# Side-chain chemistry of a minibinder against a Knr4/Smi1-like protein

The site considered here, on a Knr4/Smi1-like domain-containing protein from Sphingobacterium, poses a mixed chemical problem. It consists largely of loops, in which aromatic and aliphatic side chains lie among charged groups and exposed backbone. A binder has to cover the nonpolar surface while leaving the polar groups with partners or access to water.

The binder is a helical protein of 79 residues. Each variant is made from the incumbent, the best design up to that point, and compared with it. All structures and outcomes come from computational assessment of the interface, and none from experiment.

Target sequence: MLLELLQNKWKREGIKTFIPVRNNELISFQKTNNIVLPPDLIKYFNVLNGTGSEYTDTLYEFYALNKVKTINEEFENWKGIPNYRELLNIISSPGELYVFANYQFNLYVYAIRLYTELKKENEVYVFCGGDYKIIGNTFSKFLEEYINDSDLIRI

Starting binder sequence: GSAAEALFKKVLKVLERHKNVEDEEAREHIQELLKKADEILNDDDATEDDLVEFIQEAQELYLYFRGGKHPGFFFFFFR

The two are predicted to dock like this:
């Protein structure tokens, strides 16, 4: 199963504990942000819920649900490198894009598009400053590429 | 900013984890960055820009190690 593979990968990369999200936290997140989480992302938060504010040995940090916010909120005050200000001006509907991970200290940032209603597809993006691409159309597809260390997750 | 300070601390934790890697070149560069981090932490005049610059140095170091050894890639360990 995909989440078992992910958990094993993270354990090998130095992540020792996982603190799953409770269902009331998922309901609160959806209500507060006026969005609907897709089932694969719900399962991911229910089982693993990120990397515990730690970078893996391959330099990925996946955020716990309570740290997941829009790219606007994440980068409005970011002064580091790369500069993400231009991205906020060119990407469509940035308020729908929720950042769930970064690679190498924000060199790459990963976000998923979340909607006010349940959709079959939720586009997953990688950003590097003003450059971006779509990795896949579901969180599960992104996880497959990530576990396989696919070039699709890099710009 | 508080965001840059938080990330700086995470970067230090990663560098400390890797300070004794077997590859001598990597080890020396990581230890040099850790020395620069100590200088920043002990400098009463250090600024948020110093933290951001350090974070960038760490980004570039790990990009170099990962496989950014292409001839056109720039080395910046001592900017």
């Amino acid at each position: 199963m995909l989440l078992e593979l992910l958990q094993n990968k993270w354990k090998r990369e130095g992540i020792k504990t996982f603190i799953p999200v409770r269902n009331n936290e998922l309901i609160s997140f959806q209500k507060t942000n006026n969005i609907v989480l897709p089932p694969d992302l719900i399962k991911y938060f229910n089982v693993l819920n990120g990397t515990g504010s730690e970078y893996t040995d391959t330099l990925y940090e996946f955020y716990a649900l309570n740290k997941v916010k829009t790219i606007n909120e994440e980068f409005e005050n970011w002064k580091g490198i790369p500069n993400y200000r231009e991205l906020l001006n060119i990407i469509s509907s940035p308020g729908e894009l929720y950042v769930f991970a970064n690679y190498q200290f924000n060199l790459y940032v990963y976000a998923i598009r979340l909607y006010t209603e349940l959709k079959k597809e939720n586009e997953v993006y990688v950003f590097c400053g003003g450059d971006y691409k779509i990795i896949g159309n579901t969180f599960s597809k992104f996880l497959e590429e990530y576990i396989n260390d696919s070039d699709l997750i890099r710009i | 900013g508080s965001a840059a300070e938080a990330l700086f601390k995470k970067v230090l934790k990663v560098l400390e984890r890797h300070k004794n890697v077997e590859d001598e070149e990597a080890r020396e560069h990581i230890q040099e960055l850790l020395k620069k981090a100590d200088e920043i932490l002990n400098d009463d005049d250090a600024t948020e820009d110093d933290l951001v610059e350090f974070i960038q140095e760490a980004q570039e170091l790990y990009l170099y190690f990962r496989g950014g050894k292409h001839p056109g890639f720039f080395f910046f360990f001592f900017r």

## 1. Alanine in place of Leu63

Leu63, in binder helix 3, only grazes target Gln104. With alanine in its place, predicted binding is essentially unchanged. Alanine makes the same marginal contact, suggesting that the longer side chain contributes little here. The starting design remains the incumbent.

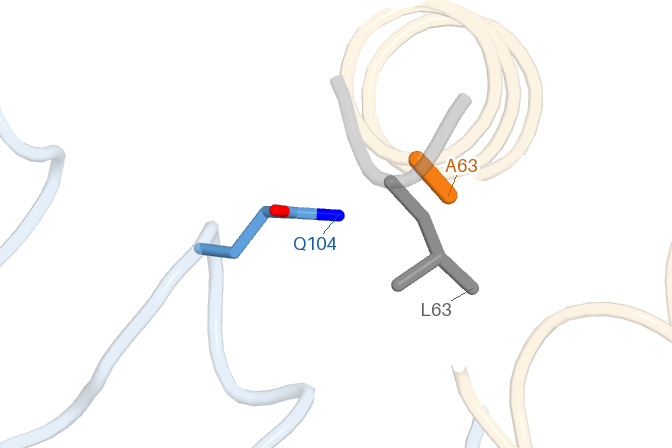
Alanine (new side chain, orange) in place of Leu63 (old side chain, gray), beside Gln104 of the target (blue). Throughout, dashed lines are the polar contacts of just the one model drawn; some don't hold up in repeat predictions, and the text doesn't count them.

## 2. Alanine in place of Val11

Val11, in binder helix 1, rests against target Phe105. Alanine here is predicted to boost binding, and the mutation is carried forward. Ala11 still meets the ring, while binder Leu7 trades its contact with target Tyr55 for one with Asn106. A methyl group may let the helix settle more comfortably against Phe105, and alanine also favors helices more than valine does.

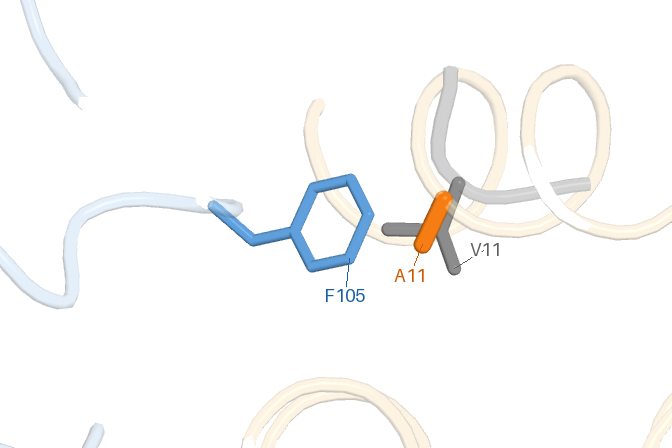
Alanine in place of Val11, with target Phe105.

## 3. Phenylalanine in place of Tyr62

This mutation removes the hydroxyl from Tyr62 of binder helix 3, which lies against target Leu59, Gln104 and Phe105. The modelled interaction gets weaker, so tyrosine stays.

The new ring keeps Leu59 and Phe105 but leaves Gln104, and the binder shifts. Its Gln59 gains a hydrogen bond to the target Gln104 backbone, but its Lys10, Val52 and Ala58 lose their packing against target Glu61, Gly80 and Phe105, respectively. The hydroxyl may help seat the ring beside a polar neighbor.

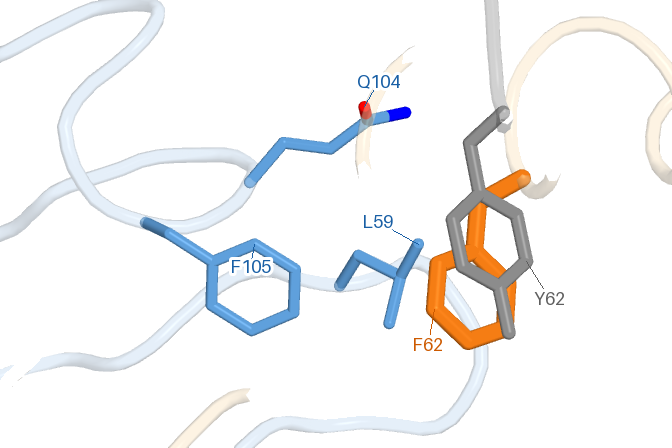
Phenylalanine in place of Tyr62, with target Leu59, Gln104 and Phe105.

## 4. Lysine in place of Ala3, asparagine in place of Gln56

Ala3 in binder helix 1 has no lasting target contact, while Gln56 in helix 3 touches target Ile81. Predicted binding is stronger with the pair, and both mutations join Ala11 in the incumbent.

Lys3 lies against target Trp78 and Glu74, forming a salt bridge with the latter, and Asn56 retains the Ile81 contact. Lysine suits such a spot, offering methylene groups to the ring and a positive charge to the acid. This plausibly explains the gain, although neither mutation is tested alone.

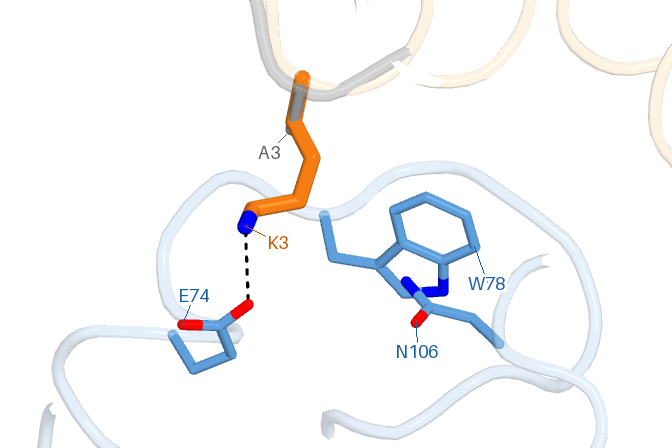
Lysine in place of Ala3, with target Glu74, Trp78 and Asn106.

## 5. Phenylalanine in place of His18, threonine in place of Gln59

His18 in binder helix 1 makes no consistent target contact. Gln59 in helix 3 hydrogen-bonds to the backbone of target Ile81 and Phe105, leans on Phe105, and bonds to Gln104 through its own backbone. Predicted binding is far weaker, and the variant is discarded. It cannot be placed reliably on the target. Losing the glutamine's hydrogen bonds is a plausible cause, but this pair does not separate the two effects.

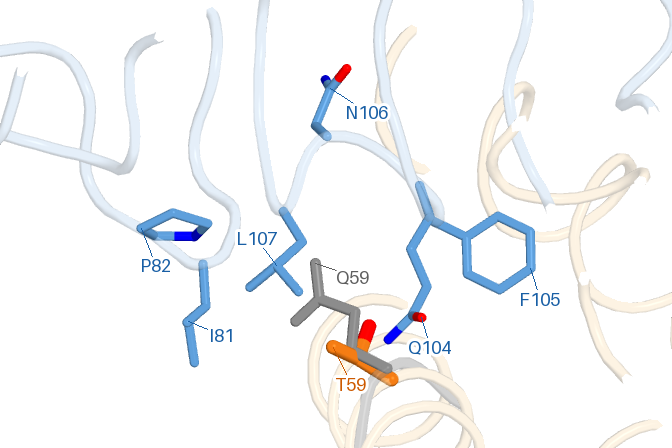
Threonine in place of Gln59, superimposed on the incumbent's pose, with target Ile81, Gln104, Phe105 and their neighbors.

## 6. Valine in place of Ile55 and of Leu61

Both residues belong to binder helix 3, where Ile55 brushes target Phe105 and Leu61 has no regular target partner. Shortening them is predicted to diminish binding, and the incumbent stands. Val55 actually makes fuller contact with Phe105 and Val61 stays off the interface, so the contacts do not explain the loss. Poorer packing within the binder is one possibility.

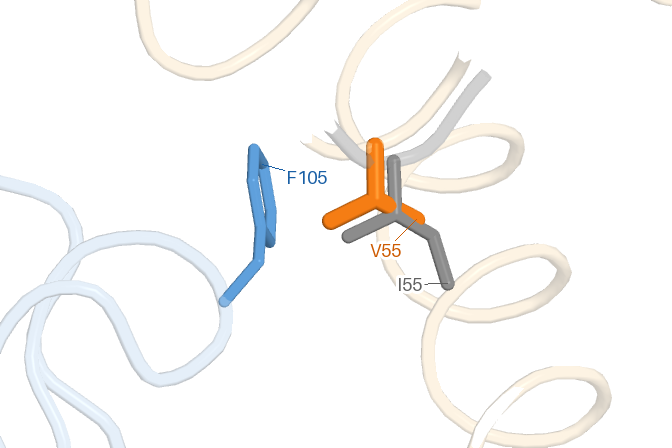
Valine in place of Ile55, with target Phe105.

## 7. Glycine in place of Ala11

Glycine removes the methyl group that binder Ala11 presents to target Phe105. The modelled interaction gets much weaker, and alanine is retained. No dependable arrangement of the complex emerges. Glycine probably leaves a gap beside the ring and loosens helix 1, so the benefit of a smaller side chain appears to end at alanine.

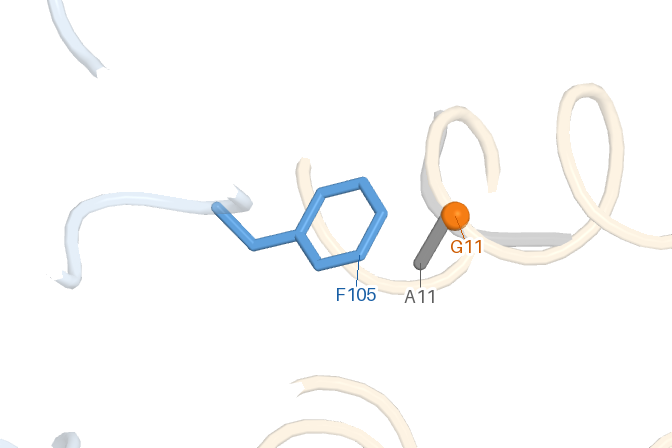
Glycine in place of Ala11, superimposed on the incumbent's pose, with target Phe105.

## 8. Phenylalanine in place of His18, leucine in place of Phe74

Binder His18 has no stable target partner, whereas Phe74 in helix 4 rests on target Asp57. Together the mutations are predicted to diminish binding greatly, and neither is kept. Phe18 only skims target Asp57 and Leu59, Leu74 loses contact with the target, and binder Tyr62 parts from target Phe105. Either mutation could underlie this loss of packing.

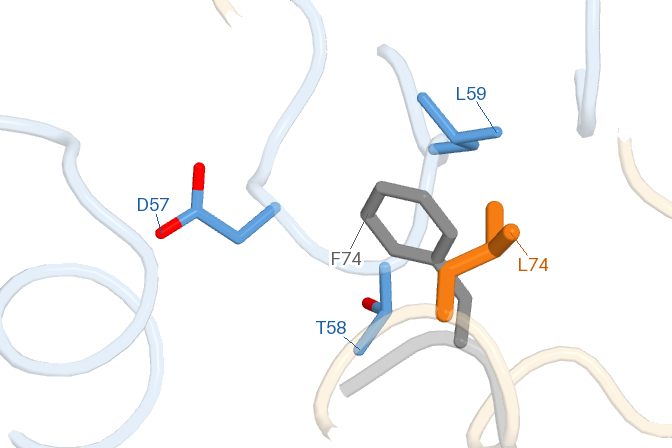
Leucine in place of Phe74, with target Asp57, Thr58 and Leu59.

## 9. Phenylalanine in place of His18

Here binder His18, which does not steadily touch the target, is the only residue changed. Predicted binding is far weaker, so histidine stays.

Phe18 now presses on target Asp57 and the binder shifts, separating its Val52 from target Gly80 and its Tyr62 from target Phe105. A larger, nonpolar ring is a poor partner for a carboxylate and may push the binder out of position. This mutation could by itself account for the losses in variants 5 and 8, though that does not show that its companions are harmless.

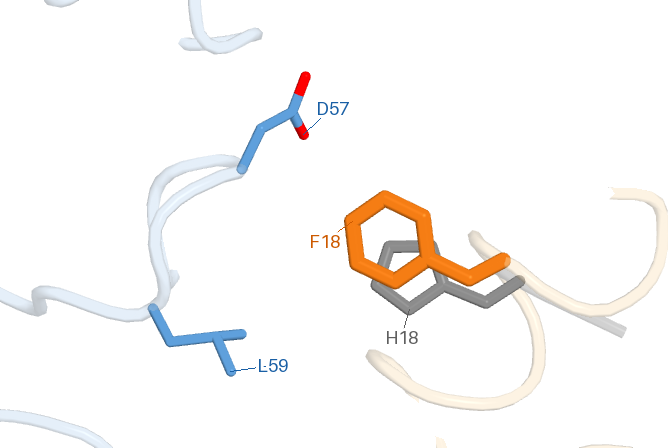
Phenylalanine in place of His18, with target Asp57 and Leu59.

## 10. Alanine in place of Asn42

Asn42 sits in binder helix 2, away from the target. With alanine, the modelled interaction is about as strong as before, and the incumbent is unchanged. Ala42 likewise contacts nothing on the target. Binder Gln59 picks up a contact with target Leu107, with no evident benefit.

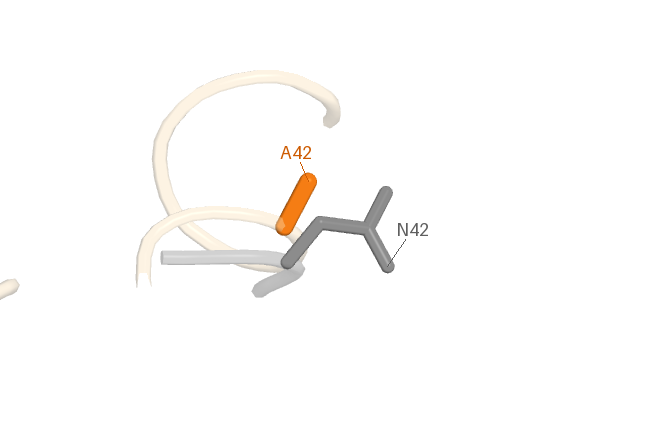
Alanine in place of Asn42, with no target residue near enough to show.

## 11. Threonine in place of Ala58 and of Gln59

These neighbors in binder helix 3 both touch target Phe105, and Gln59 also hydrogen-bonds to target Ile81, Gln104 and Phe105. The double mutation is predicted to diminish binding sharply and is dropped.

Thr58 still meets Phe105. Thr59 touches Ile81 and keeps its backbone bond to Gln104, but the bonds to the target backbone disappear, probably because threonine is too short to reach. Binder Leu7, Val52 and Tyr62 also lose their respective contacts with target Asn106, Gly80 and Phe105. The share due to Thr58 is unclear.

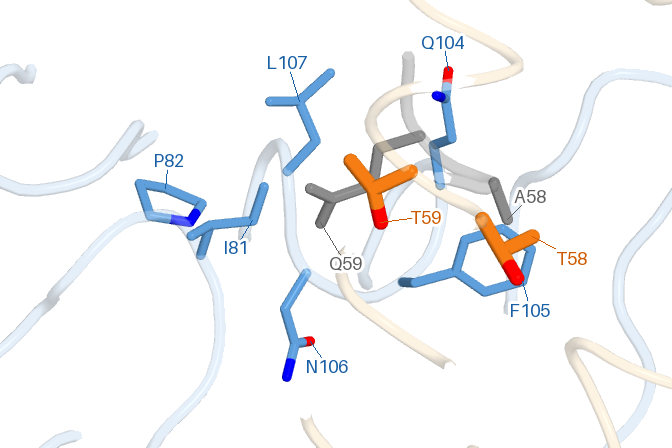
Threonine in place of both Ala58 and Gln59, with target Ile81, Gln104, Phe105 and their neighbors.

## 12. Threonine in place of Gln59

This variant changes only binder Gln59, whose amide links the backbone of target Ile81 and Phe105. The modelled interaction gets far weaker, and glutamine is retained. The binder finds no well-defined position. Thr59 is thus sufficient for a large loss, consistent with variants 5 and 11 and with a need for glutamine's length and amide to join these target loops.

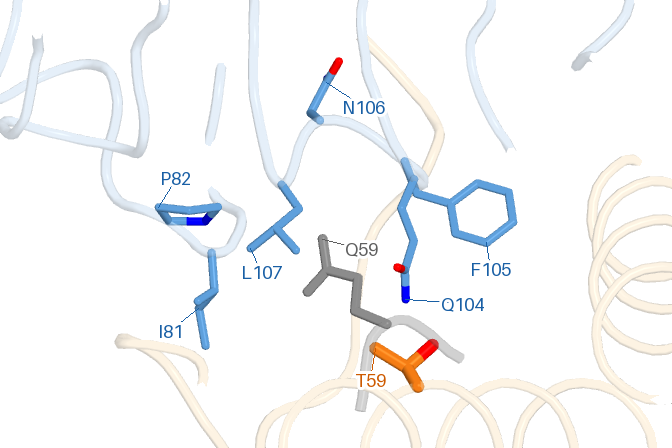
Threonine in place of Gln59, with target Ile81, Pro82 and Gln104 through Leu107.

## 13. Tyrosine in place of Lys3, asparagine in place of Lys10

In binder helix 1, Lys3 forms a salt bridge with target Glu74 and touches Trp78, while Lys10 does the same with target Glu61 and Tyr55. Predicted binding is much weaker after the exchange, so both lysines stay. The modelled complex is too uncertain to reveal new contacts. Neutral residues cannot replace the salt bridges, a likely reason for the loss, but the cost of each mutation is unknown.

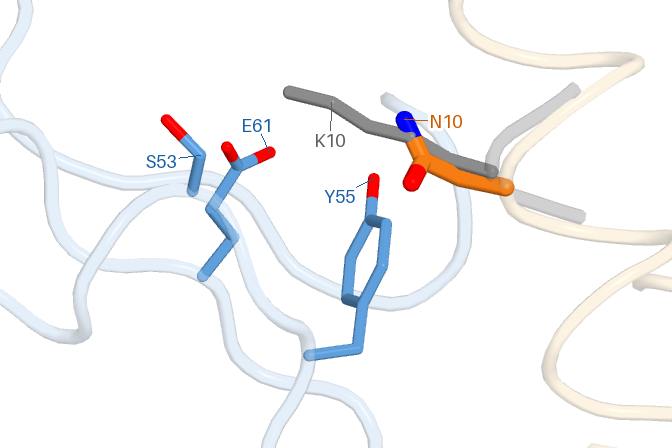
Asparagine in place of Lys10, superimposed on the incumbent's pose, with target Ser53, Tyr55 and Glu61.

## 14. Threonine in place of Ala11, arginine in place of Glu48

Binder Ala11 sits against target Phe105, and Glu48 in helix 3 forms a salt bridge with target Lys79. The modelled interaction becomes much weaker, and the variant is set aside. No reliable binding geometry is found. Arginine would face a like charge, while threonine would bring branching and a hydroxyl to a nonpolar contact where alanine outperforms valine. Either or both may be responsible.

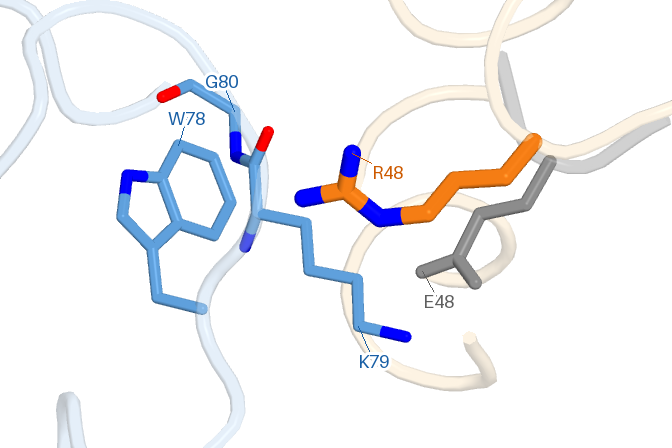
Arginine in place of Glu48, superimposed on the incumbent's pose, with target Trp78, Lys79 and Gly80.

## 15. Phenylalanine in place of His18, tyrosine in place of Phe75

Binder His18 lacks a persistent target contact, and Phe75 in helix 4 lies against target Thr58. This pair is predicted to diminish binding severely and is not adopted.

Phe18 again meets target Asp57, and Tyr75 leaves Thr58. Binder Gln59 gains a bond to the target Gln104 backbone, but binder Leu7, Lys10 and Ala58 lose packing against target Asn106, Glu61 and Phe105, respectively. Given variant 9, Phe18 is the likelier cause.

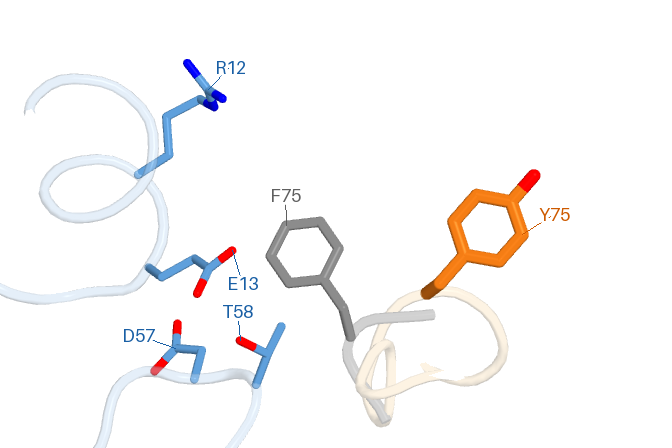
Tyrosine in place of Phe75, with target Arg12, Glu13, Asp57 and Thr58.

## 16. Tryptophan in place of Lys3, methionine in place of Arg17

Near opposite ends of binder helix 1, Lys3 engages target Glu74 and Trp78, and Arg17 hydrogen-bonds to the backbone of target Tyr55. Predicted binding is far weaker, leaving the incumbent in place. The binder's placement is too doubtful to assign contacts. As in variant 13, removing positive charges and hydrogen-bond donors opposite an acidic surface may be the cause, though neither mutation is isolated.

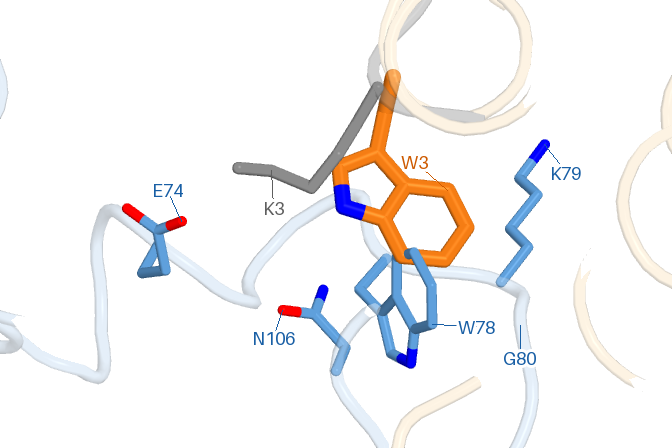
Tryptophan in place of Lys3, superimposed on the incumbent's pose, with target Glu74, Trp78 and nearby residues.

## 17. Tyrosine in place of Phe75

This mutation adds a hydroxyl to binder Phe75, which touches target Thr58. Predicted binding is about the same, and the incumbent keeps phenylalanine. Tyr75 has no sustained target contact, which suggests that packing against Thr58 is dispensable and supports Phe18 as the source of the loss in variant 15.

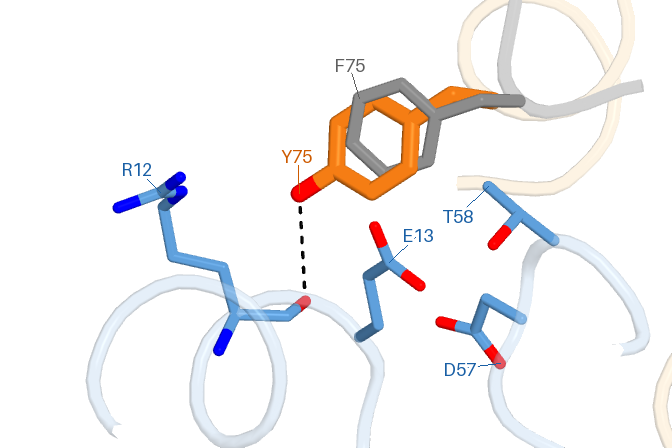
Tyrosine in place of Phe75, shown with target Arg12, Glu13, Asp57 and Thr58.

## The best design and what the target favors

The best design is variant 4, with lysine in place of Ala3, alanine in place of Val11 and asparagine in place of Gln56. Its predicted binding is far stronger than that of the starting design, and its interface is modelled with confidence.

Final binder sequence: GSKAEALFKKALKVLERHKNVEDEEAREHIQELLKKADEILNDDDATEDDLVEFINEAQELYLYFRGGKHPGFFFFFFR

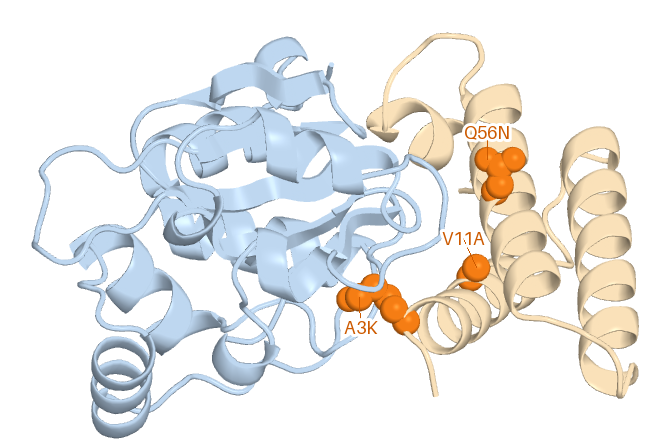
The final complex, with the target in pale blue, the binder in pale orange and the side chains that differ from the start as orange spheres.

The predictions favor a binder whose helices 1 and 3 surround target Phe105, here using Leu7, Ala11, Val14, Ala58, Gln59 and Tyr62. Single mutations give the clearest guidance. Position 11 does best with a small nonpolar side chain, alanine surpassing both valine and glycine. Position 59 favors glutamine, whose amide reaches the target backbone, and position 62 favors tyrosine over phenylalanine.

Around this center, the predictions favor complementary polar groups: binder Lys3, Lys10 and Lys13 opposite target Glu74, Glu61 and Glu54, binder Glu48 opposite target Lys79, and binder Arg17 at the backbone of target Tyr55. This evidence is less direct, resting on modelled contacts and paired mutations. Alanine at binder position 42 or 63 and tyrosine at 75 are tolerated without gain.

The predictions argue against stripping positive charges from helix 1, shortening binder Ile55 and Leu61 together, and placing glycine at 11 or threonine at 59. They also disfavor phenylalanine at 18, where a new contact with target Asp57 comes at the expense of packing around Phe105.